The lipoyl-binding domain-containing protein from Paucilactobacillus posed a problem of mixed chemistry. Its site, built from strands and loops, set acidic side chains and a lysine among nonpolar groups. An antibody Fv had to cover the greasy patches without stranding the neighboring charges away from water.

Target sequence: MNEQQLKQLITDLAALDFVHAKIKLDDFELELERPDTTSQFTQQKQTRGDVIVVKSPMIGIFHVNEAPLQVGQRVETGMTVGQIESMKLFNEVTSPASGIVERVLCEDGQTVEYDQPLIEIREGA

Starting Fv: VH: QVQLLESGAELARPGASVKLSCKASGYTFTASWMQWVRQRPGQGLEWIGAIYPYSGSTRYSQKFKGKATLTADTSSSTASMQLSSLASEDSAVYYCARRYRAIFYWGQGTSVTVSS VL: DIQMTQSPSSLSASLGGKVTITCKANQDIMMTVAWYQHKPGKGPRLLIYYADDLGSGISSRFSGSGSGRDYSFSISNLEPEDAATYYCLQLWSLPSTFGGGTKLEIK

Backbone model:
Amino acid sequence: MNEQQLKQLITDLAALDFVHAKIKLDDFELELERPDTTSQFTQQKQTRGDVIVVKSPMIGIFHVNEAPLQVGQRVETGMTVGQIESMKLFNEVTSPASGIVERVLCEDGQTVEYDQPLIEIREGA
Amino acid sequence: QVQLLESGAELARPGASVKLSCKASGYTFTASWMQWVRQRPGQGLEWIGAIYPYSGSTRYSQKFKGKATLTADTSSSTASMQLSSLASEDSAVYYCARRYRAIFYWGQGTSVTVSS
Amino acid sequence: DIQMTQSPSSLSASLGGKVTITCKANQDIMMTVAWYQHKPGKGPRLLIYYADDLGSGISSRFSGSGSGRDYSFSISNLEPEDAATYYCLQLWSLPSTFGGGTKLEIK
């Protein structure tokens, strides 16, 4: 299996709604797992939304909103979830999805790295 | 414009406690850490701790754990620091400060004198 | 904790002269440093923030520079009112930490 075939396979798999997948081809083995809430619950609602992790786009200092987001609060796509102070600028971080805040992972004034998780949003709520 | 109005000078005996206050205006009090700093005579500035008024979360310098207790009253936009078990080494000027956009906005300081 | 090593601890200079004070951090602080003037009986006065930005209402006789761990602050055309103690302050992470200070005397 070459790199392009692997990339396509991963892209195709990411589009599927699975919790755990294991694929074995000759001497190649791939195991994928995403956070799982399926078992206790799919009550006709097998479709709990995915958890979307909002990550810092840069190294900097995280600043909360004037009314900080709380667990259980609804957010809409494009709402500001905070700002990153970096290189004298304050860069807004917006939610990429609509849903319910599941976790708040950073405090005001906390330094963050590129791609560091800031909040988790349960999509589709 | 940001203003931090600190309480008046304190004179205390060894072993006593004092409570210093810092009333904030000109910004959203709950959305910023309030920091506390002291300067003893002839010494540099020392960070004591900080409080996040929205949640009441606090952080303390190791040196000041057990000495300083930080609180905030969001209804009056007032941060307070209680200093306990005062000793002569606690005689200093105490400042509150708020960080905004890499700037500290300082109170003018509260003098605490501990004398026998 | 981030340590700020400020040099020199004291300095004496003539009216009209120029002085330079340095601060070195023990890690990169991403230019998140301010320089303050402190006189007895007053709160510290902001001079420079973000390493090289002049504070509001502050004379251009004050300047700052640096990046990474190494920062400098200068006062040109010294005036009698510049006699004070000067501090660098890192604002990158808590605890916000100060340099040891530089006492400037004007002779």

All structures were modeled, so every effect on binding is a prediction, not a measurement. Antibody residues are marked HC (heavy chain) or LC (light chain) and numbered sequentially along each chain; unmarked residues belong to the target. Each round altered the template, the best design up to that point.

## Round 1: Two tyrosines

HC Tyr54Glu + LC Tyr50Phe altered two hydrogen-bonding rings. In CDR-H2, HC Tyr54 had rested on Pro68 and bonded to Gln70; in CDR-L2, LC Tyr50 had bonded to Glu85 and lain against it and Lys88. The pair was predicted to impair binding severely and was dropped. No reliable pose emerged. Either the carboxylate added near an acidic surface or the lost bond to Glu85 could have been responsible.

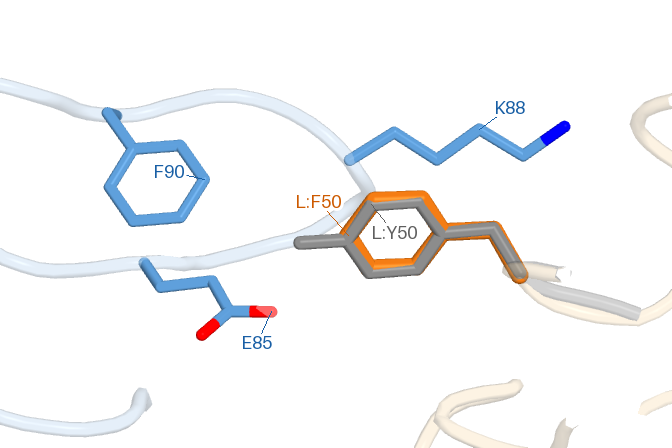
LC Tyr50Phe near Glu85, Lys88 and Phe90, overlaid on the template's pose, with the old side chain gray, the new one orange and target residues blue. Dashes in these pictures mark polar contacts in a single prediction; only those that persist from model to model count as bonds in the text.

## Round 2: Two arginines

HC Arg59Leu + HC Arg101Gln replaced a CDR-H2 salt bridge to Glu107 and a CDR-H3 side chain lying against Phe90. The change was computed to be highly unfavorable, and the template stood. The variant could not be placed with confidence. Removing two positive charges plausibly weakened attraction to this acidic site.

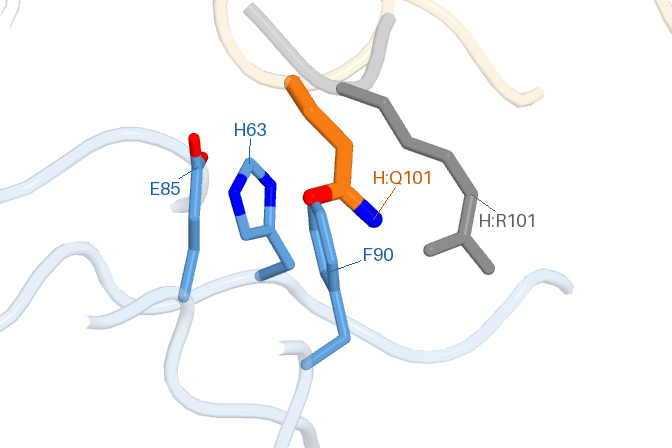
HC Arg101Gln with His63, Glu85 and Phe90, overlaid on the template's pose.

## Round 3: A CDR-L2 aspartate

LC Asp52Gln neutralized a residue that had formed a salt bridge with Lys88. It was expected to hurt binding and was discarded. The glutamine made no lasting contact, suggesting that the lysine needed an opposite charge here, even with LC Asp53 also paired to it.

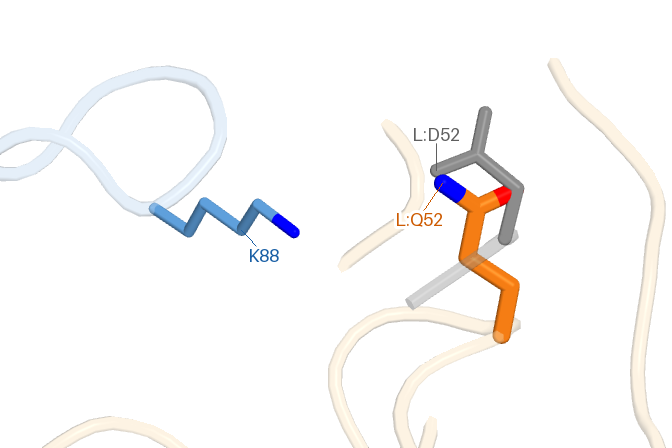
LC Asp52Gln beside Lys88.

## Round 4: The third loops

HC Arg101Asn + LC Trp92Met changed the contact with Phe90 and the CDR-L3 indole that covered Ile59, Gly60, Ile61 and Thr111. A large impairment of binding was predicted, so neither was kept. The pose was uncertain. Both replacements were smaller and probably covered less nonpolar surface, though their effects could not be separated.

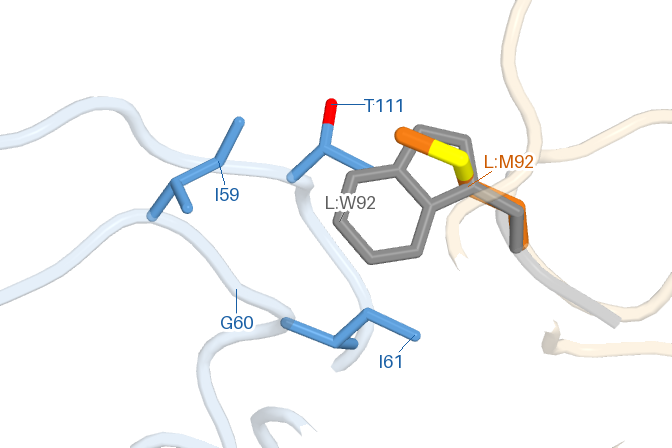
LC Trp92Met with Ile59, Gly60, Ile61 and Thr111, overlaid on the template's pose.

## Round 5: The CDR-H2 rings

HC Tyr52Arg + HC Tyr54His exchanged one ring that lay against Asp108 and another that touched Pro68 and Gln70. This was computed to be unfavorable and was set aside. Without a dependable pose, there was no evidence of an arginine bridge to Asp108. The loop may have relied on broad rings more than on charge.

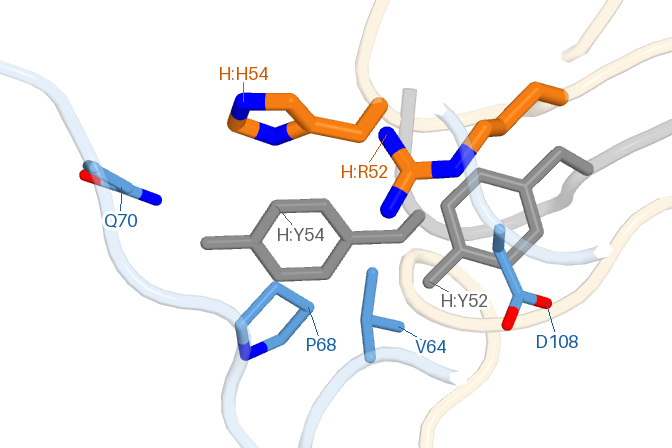
HC Tyr52Arg + HC Tyr54His among Val64, Pro68, Gln70 and Asp108.

## Round 6: CDR-H2 and CDR-L1

HC Tyr54Gly + LC Ile29Val removed the side chain meeting Pro68 and Gln70 and trimmed a CDR-L1 residue with no stable target contact. The combination was expected to hurt greatly, leaving the template unchanged. No convincing pose was found. Glycine would uncover Pro68 and loosen the loop, although an indirect effect of the valine remained possible.

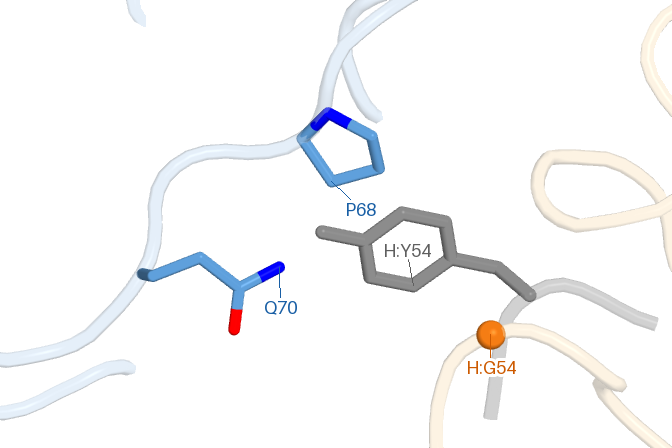
HC Tyr54Gly near Pro68 and Gln70.

## Round 7: Two phenylalanines

HC Tyr54Phe + LC Thr32Phe removed the hydroxyl that bonded to Gln70 and enlarged a CDR-L1 residue that had only grazed Ile61 and Glu85. The pair was predicted to improve binding and became the template. HC Phe54 stayed on Pro68 without the hydrogen bond, while LC Phe32 settled against Ile61 and Glu85. Preserving one ring contact and adding another probably buried more surface, but neither mutation was tested alone.

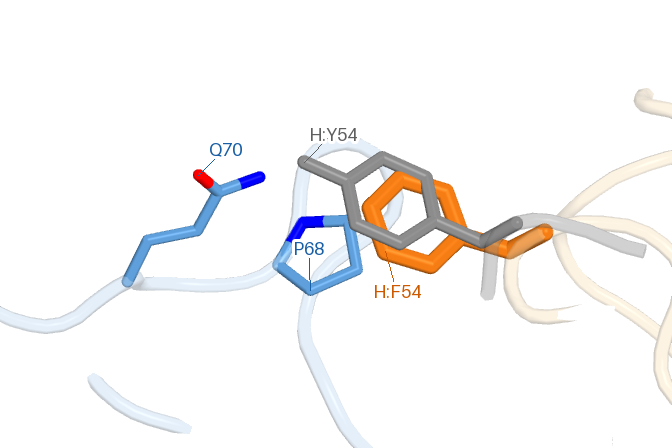
HC Tyr54Phe near Pro68 and Gln70.

## Round 8: CDR-H3 and CDR-L1

HC Arg101His + LC Met30Lys replaced residues that, in this template, lay against Phe90 and Ile59, respectively. The result was computed to be strongly unfavorable and was rejected. Its pose remained unresolved. Histidine lacks arginine's reach and dependable charge, and lysine would bring a charge toward nonpolar Ile59; either might have mattered.

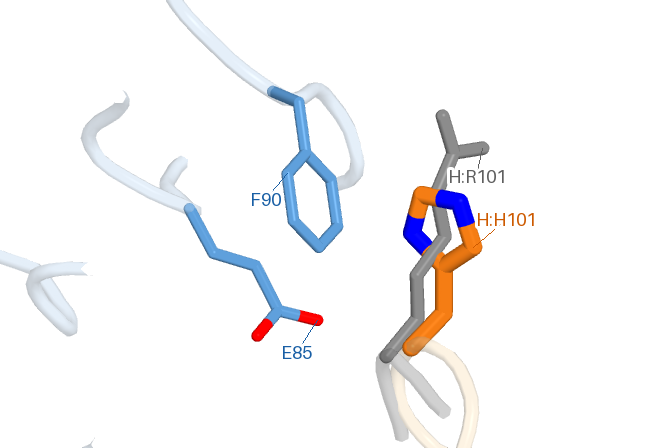
HC Arg101His with Glu85 and Phe90, overlaid on the template's pose.

## Round 9: A CDR-H1 threonine

HC Thr28Ile replaced a residue that both touched Glu66 and hydrogen-bonded to it. Binding was predicted to remain about the same, and the template kept threonine. Isoleucine retained the packing without the bond, which may have been worth little in competition with water.

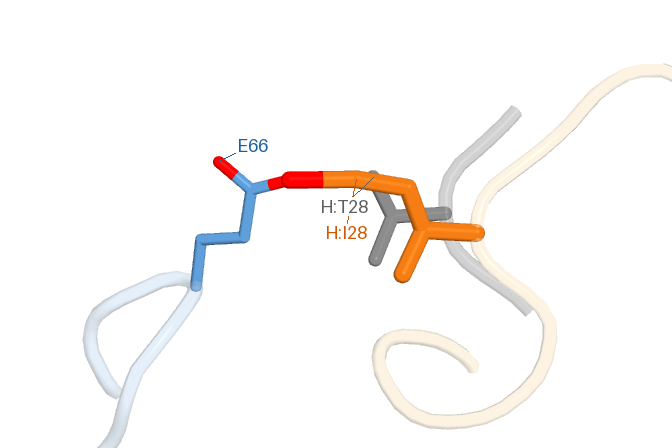
HC Thr28Ile beside Glu66.

## Round 10: A CDR-H2 hydroxyl

HC Tyr52Phe took the hydroxyl from the ring lying against Asp108. This was expected to help binding and was carried forward. The phenylalanine contacted Val64 as well as Asp108, and HC Trp33 regained packing on Asp108 seen in the starting design. The hydroxyl had shown no bond to the target, so removing it plausibly allowed a closer nonpolar fit at little cost.

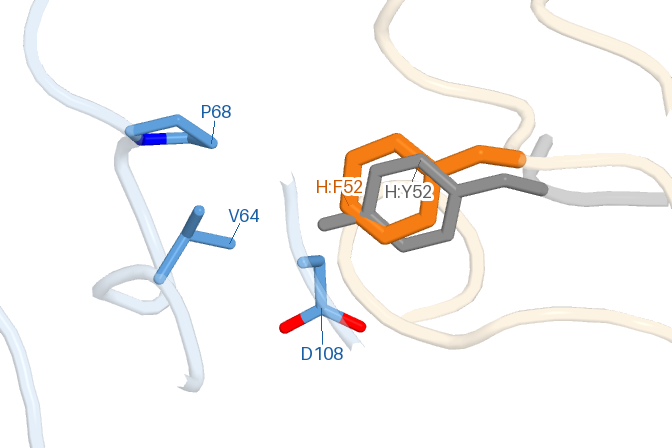
HC Tyr52Phe among Val64, Pro68 and Asp108.

## Round 11: The first loops

HC Ala31Val + LC Met31Glu changed a CDR-H1 alanine touching Glu66 and a CDR-L1 methionine that merely brushed Lys88. Computed to be favorable, the pair entered the template. HC Val31 reached Val64, Glu66 and Pro68, and HC Ser57 gained a hydrogen bond to Glu107. LC Glu31 held no steady contact. Fuller packing by valine was a plausible cause, but longer-range attraction between the glutamate and Lys88 could not be excluded.

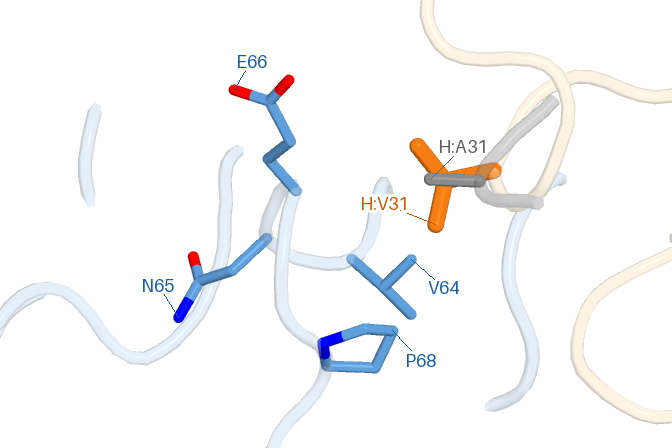
HC Ala31Val with Val64, Asn65, Glu66 and Pro68.

## Round 12: A CDR-L2 tyrosine

LC Tyr50Arg replaced the ring that bonded to Glu85 and lay across it and Lys88. The mutation was predicted to impair binding and was not retained. Arginine did form a salt bridge with Glu85, touch Lys88 and bond to its backbone. However, packing on Glu85 disappeared, as did that of LC Asp53 on Lys88. Those losses, with a positive charge placed beside the lysine, apparently outweighed the new bridge.

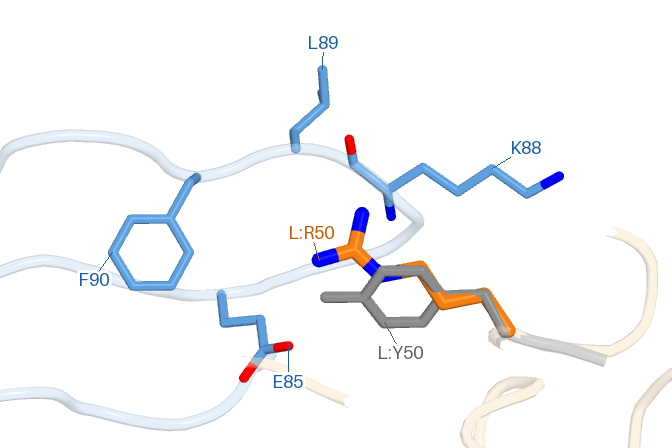
LC Tyr50Arg with Glu85, Lys88, Leu89 and Phe90.

## Round 13: An amide in CDR-H2

HC Phe52Asn put a small polar group in place of the ring spanning Val64 and Asp108. It was expected to hurt binding badly, and phenylalanine stayed. Asparagine lost Val64 and only skimmed Glu107 and Asp108. Despite its acidic neighbors, this position seemed to need nonpolar bulk.

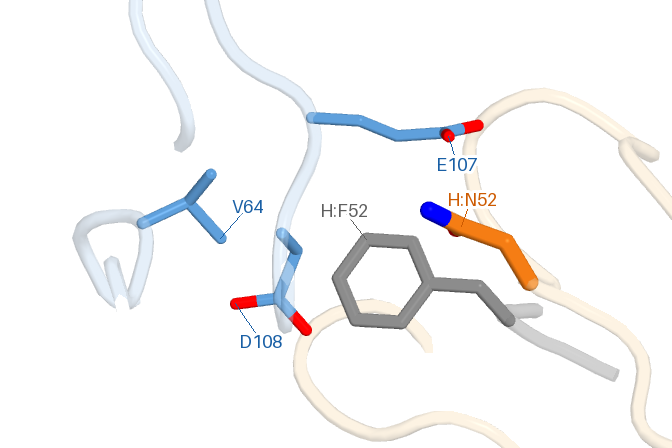
HC Phe52Asn near Val64, Glu107 and Asp108.

## Round 14: A charge in CDR-H1

HC Val31Arg lengthened the side chain nestled among Val64, Glu66 and Pro68. The computed effect was very unfavorable, so valine remained. Arginine touched Glu66 and Pro68 and bonded to the Glu66 backbone, but formed no salt bridge. The Val64 contact vanished, along with the bond from HC Thr28 to Glu66. A long, charged residue probably fitted poorly in a space suited to a compact one.

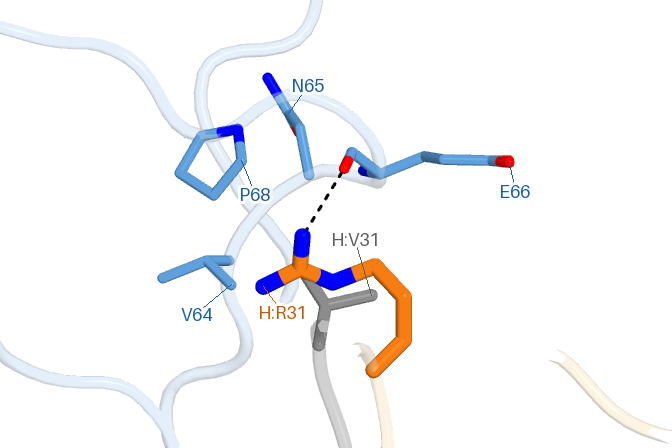
HC Val31Arg with Val64, Asn65, Glu66 and Pro68.

## Round 15: An aromatic in each chain

HC Trp33Tyr + LC Phe32Asn altered two packing residues. The CDR-H1 tryptophan had lain against Glu107 and Asp108, hydrogen-bonding to the latter's backbone and side chain; the phenylalanine had covered Ile61 and Glu85. Binding was predicted to be sharply impaired, and both were discarded. No trustworthy pose was obtained. Tyrosine might not reproduce the indole's bonding geometry, and asparagine would cover less of Ile61.

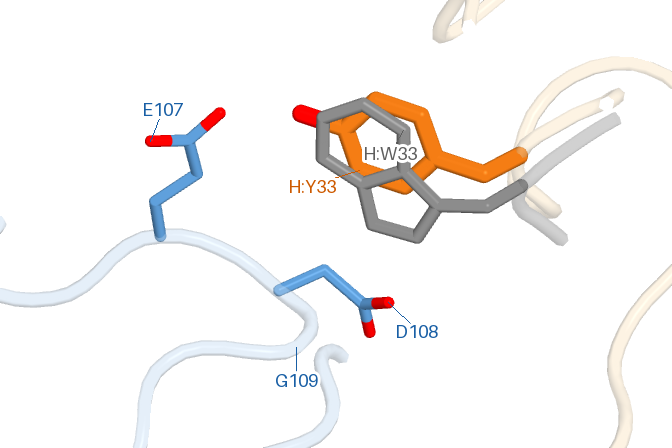
HC Trp33Tyr with Glu107, Asp108 and Gly109, overlaid on the template's pose.

The best design was the template from round 11, carrying HC Ala31Val + HC Tyr52Phe + HC Tyr54Phe + LC Met31Glu + LC Thr32Phe. It was predicted to bind far better than the starting Fv, with a confidently modeled interface.

Final Fv: VH: QVQLLESGAELARPGASVKLSCKASGYTFTVSWMQWVRQRPGQGLEWIGAIFPFSGSTRYSQKFKGKATLTADTSSSTASMQLSSLASEDSAVYYCARRYRAIFYWGQGTSVTVSS VL: DIQMTQSPSSLSASLGGKVTITCKANQDIMEFVAWYQHKPGKGPRLLIYYADDLGSGISSRFSGSGSGRDYSFSISNLEPEDAATYYCLQLWSLPSTFGGGTKLEIK

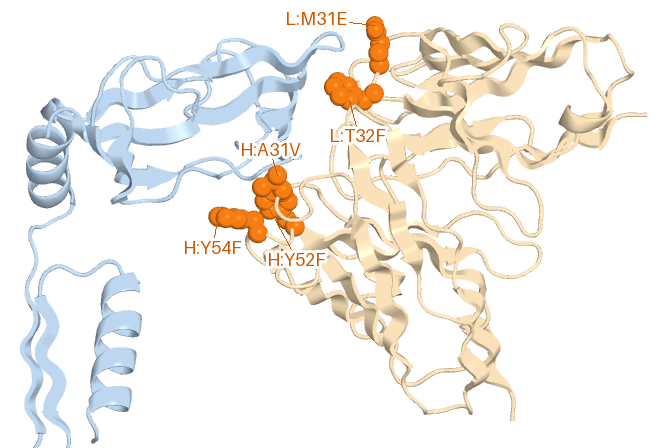
The final complex, with the target pale blue, the binder pale orange and side chains differing from the start as orange spheres.

The predictions favored nonpolar coverage of two patches. Around Val64 and Pro68, that meant compact HC Val31 and the rings of HC Phe52 and HC Phe54. Around Ile61, it meant LC Phe32 and LC Trp92. HC Trp33 supplied packing and hydrogen bonds at Asp108, and HC Arg101 lay against Phe90. Of these, only HC positions 31 and 52 were varied alone.

The favored design also paired the target's charges: LC Asp52 and LC Asp53 with Lys88, HC Arg59 with Glu107, and HC Arg99 with Glu85, although LC Asp53 and HC Arg99 were never mutated. Tyrosine was preferred over arginine at LC position 50, while HC position 28 tolerated losing its hydrogen bond. The models argued against shrinking the contact rings, neutralizing LC Asp52, or trading a well-packed side chain for arginine simply because an acidic residue lay nearby.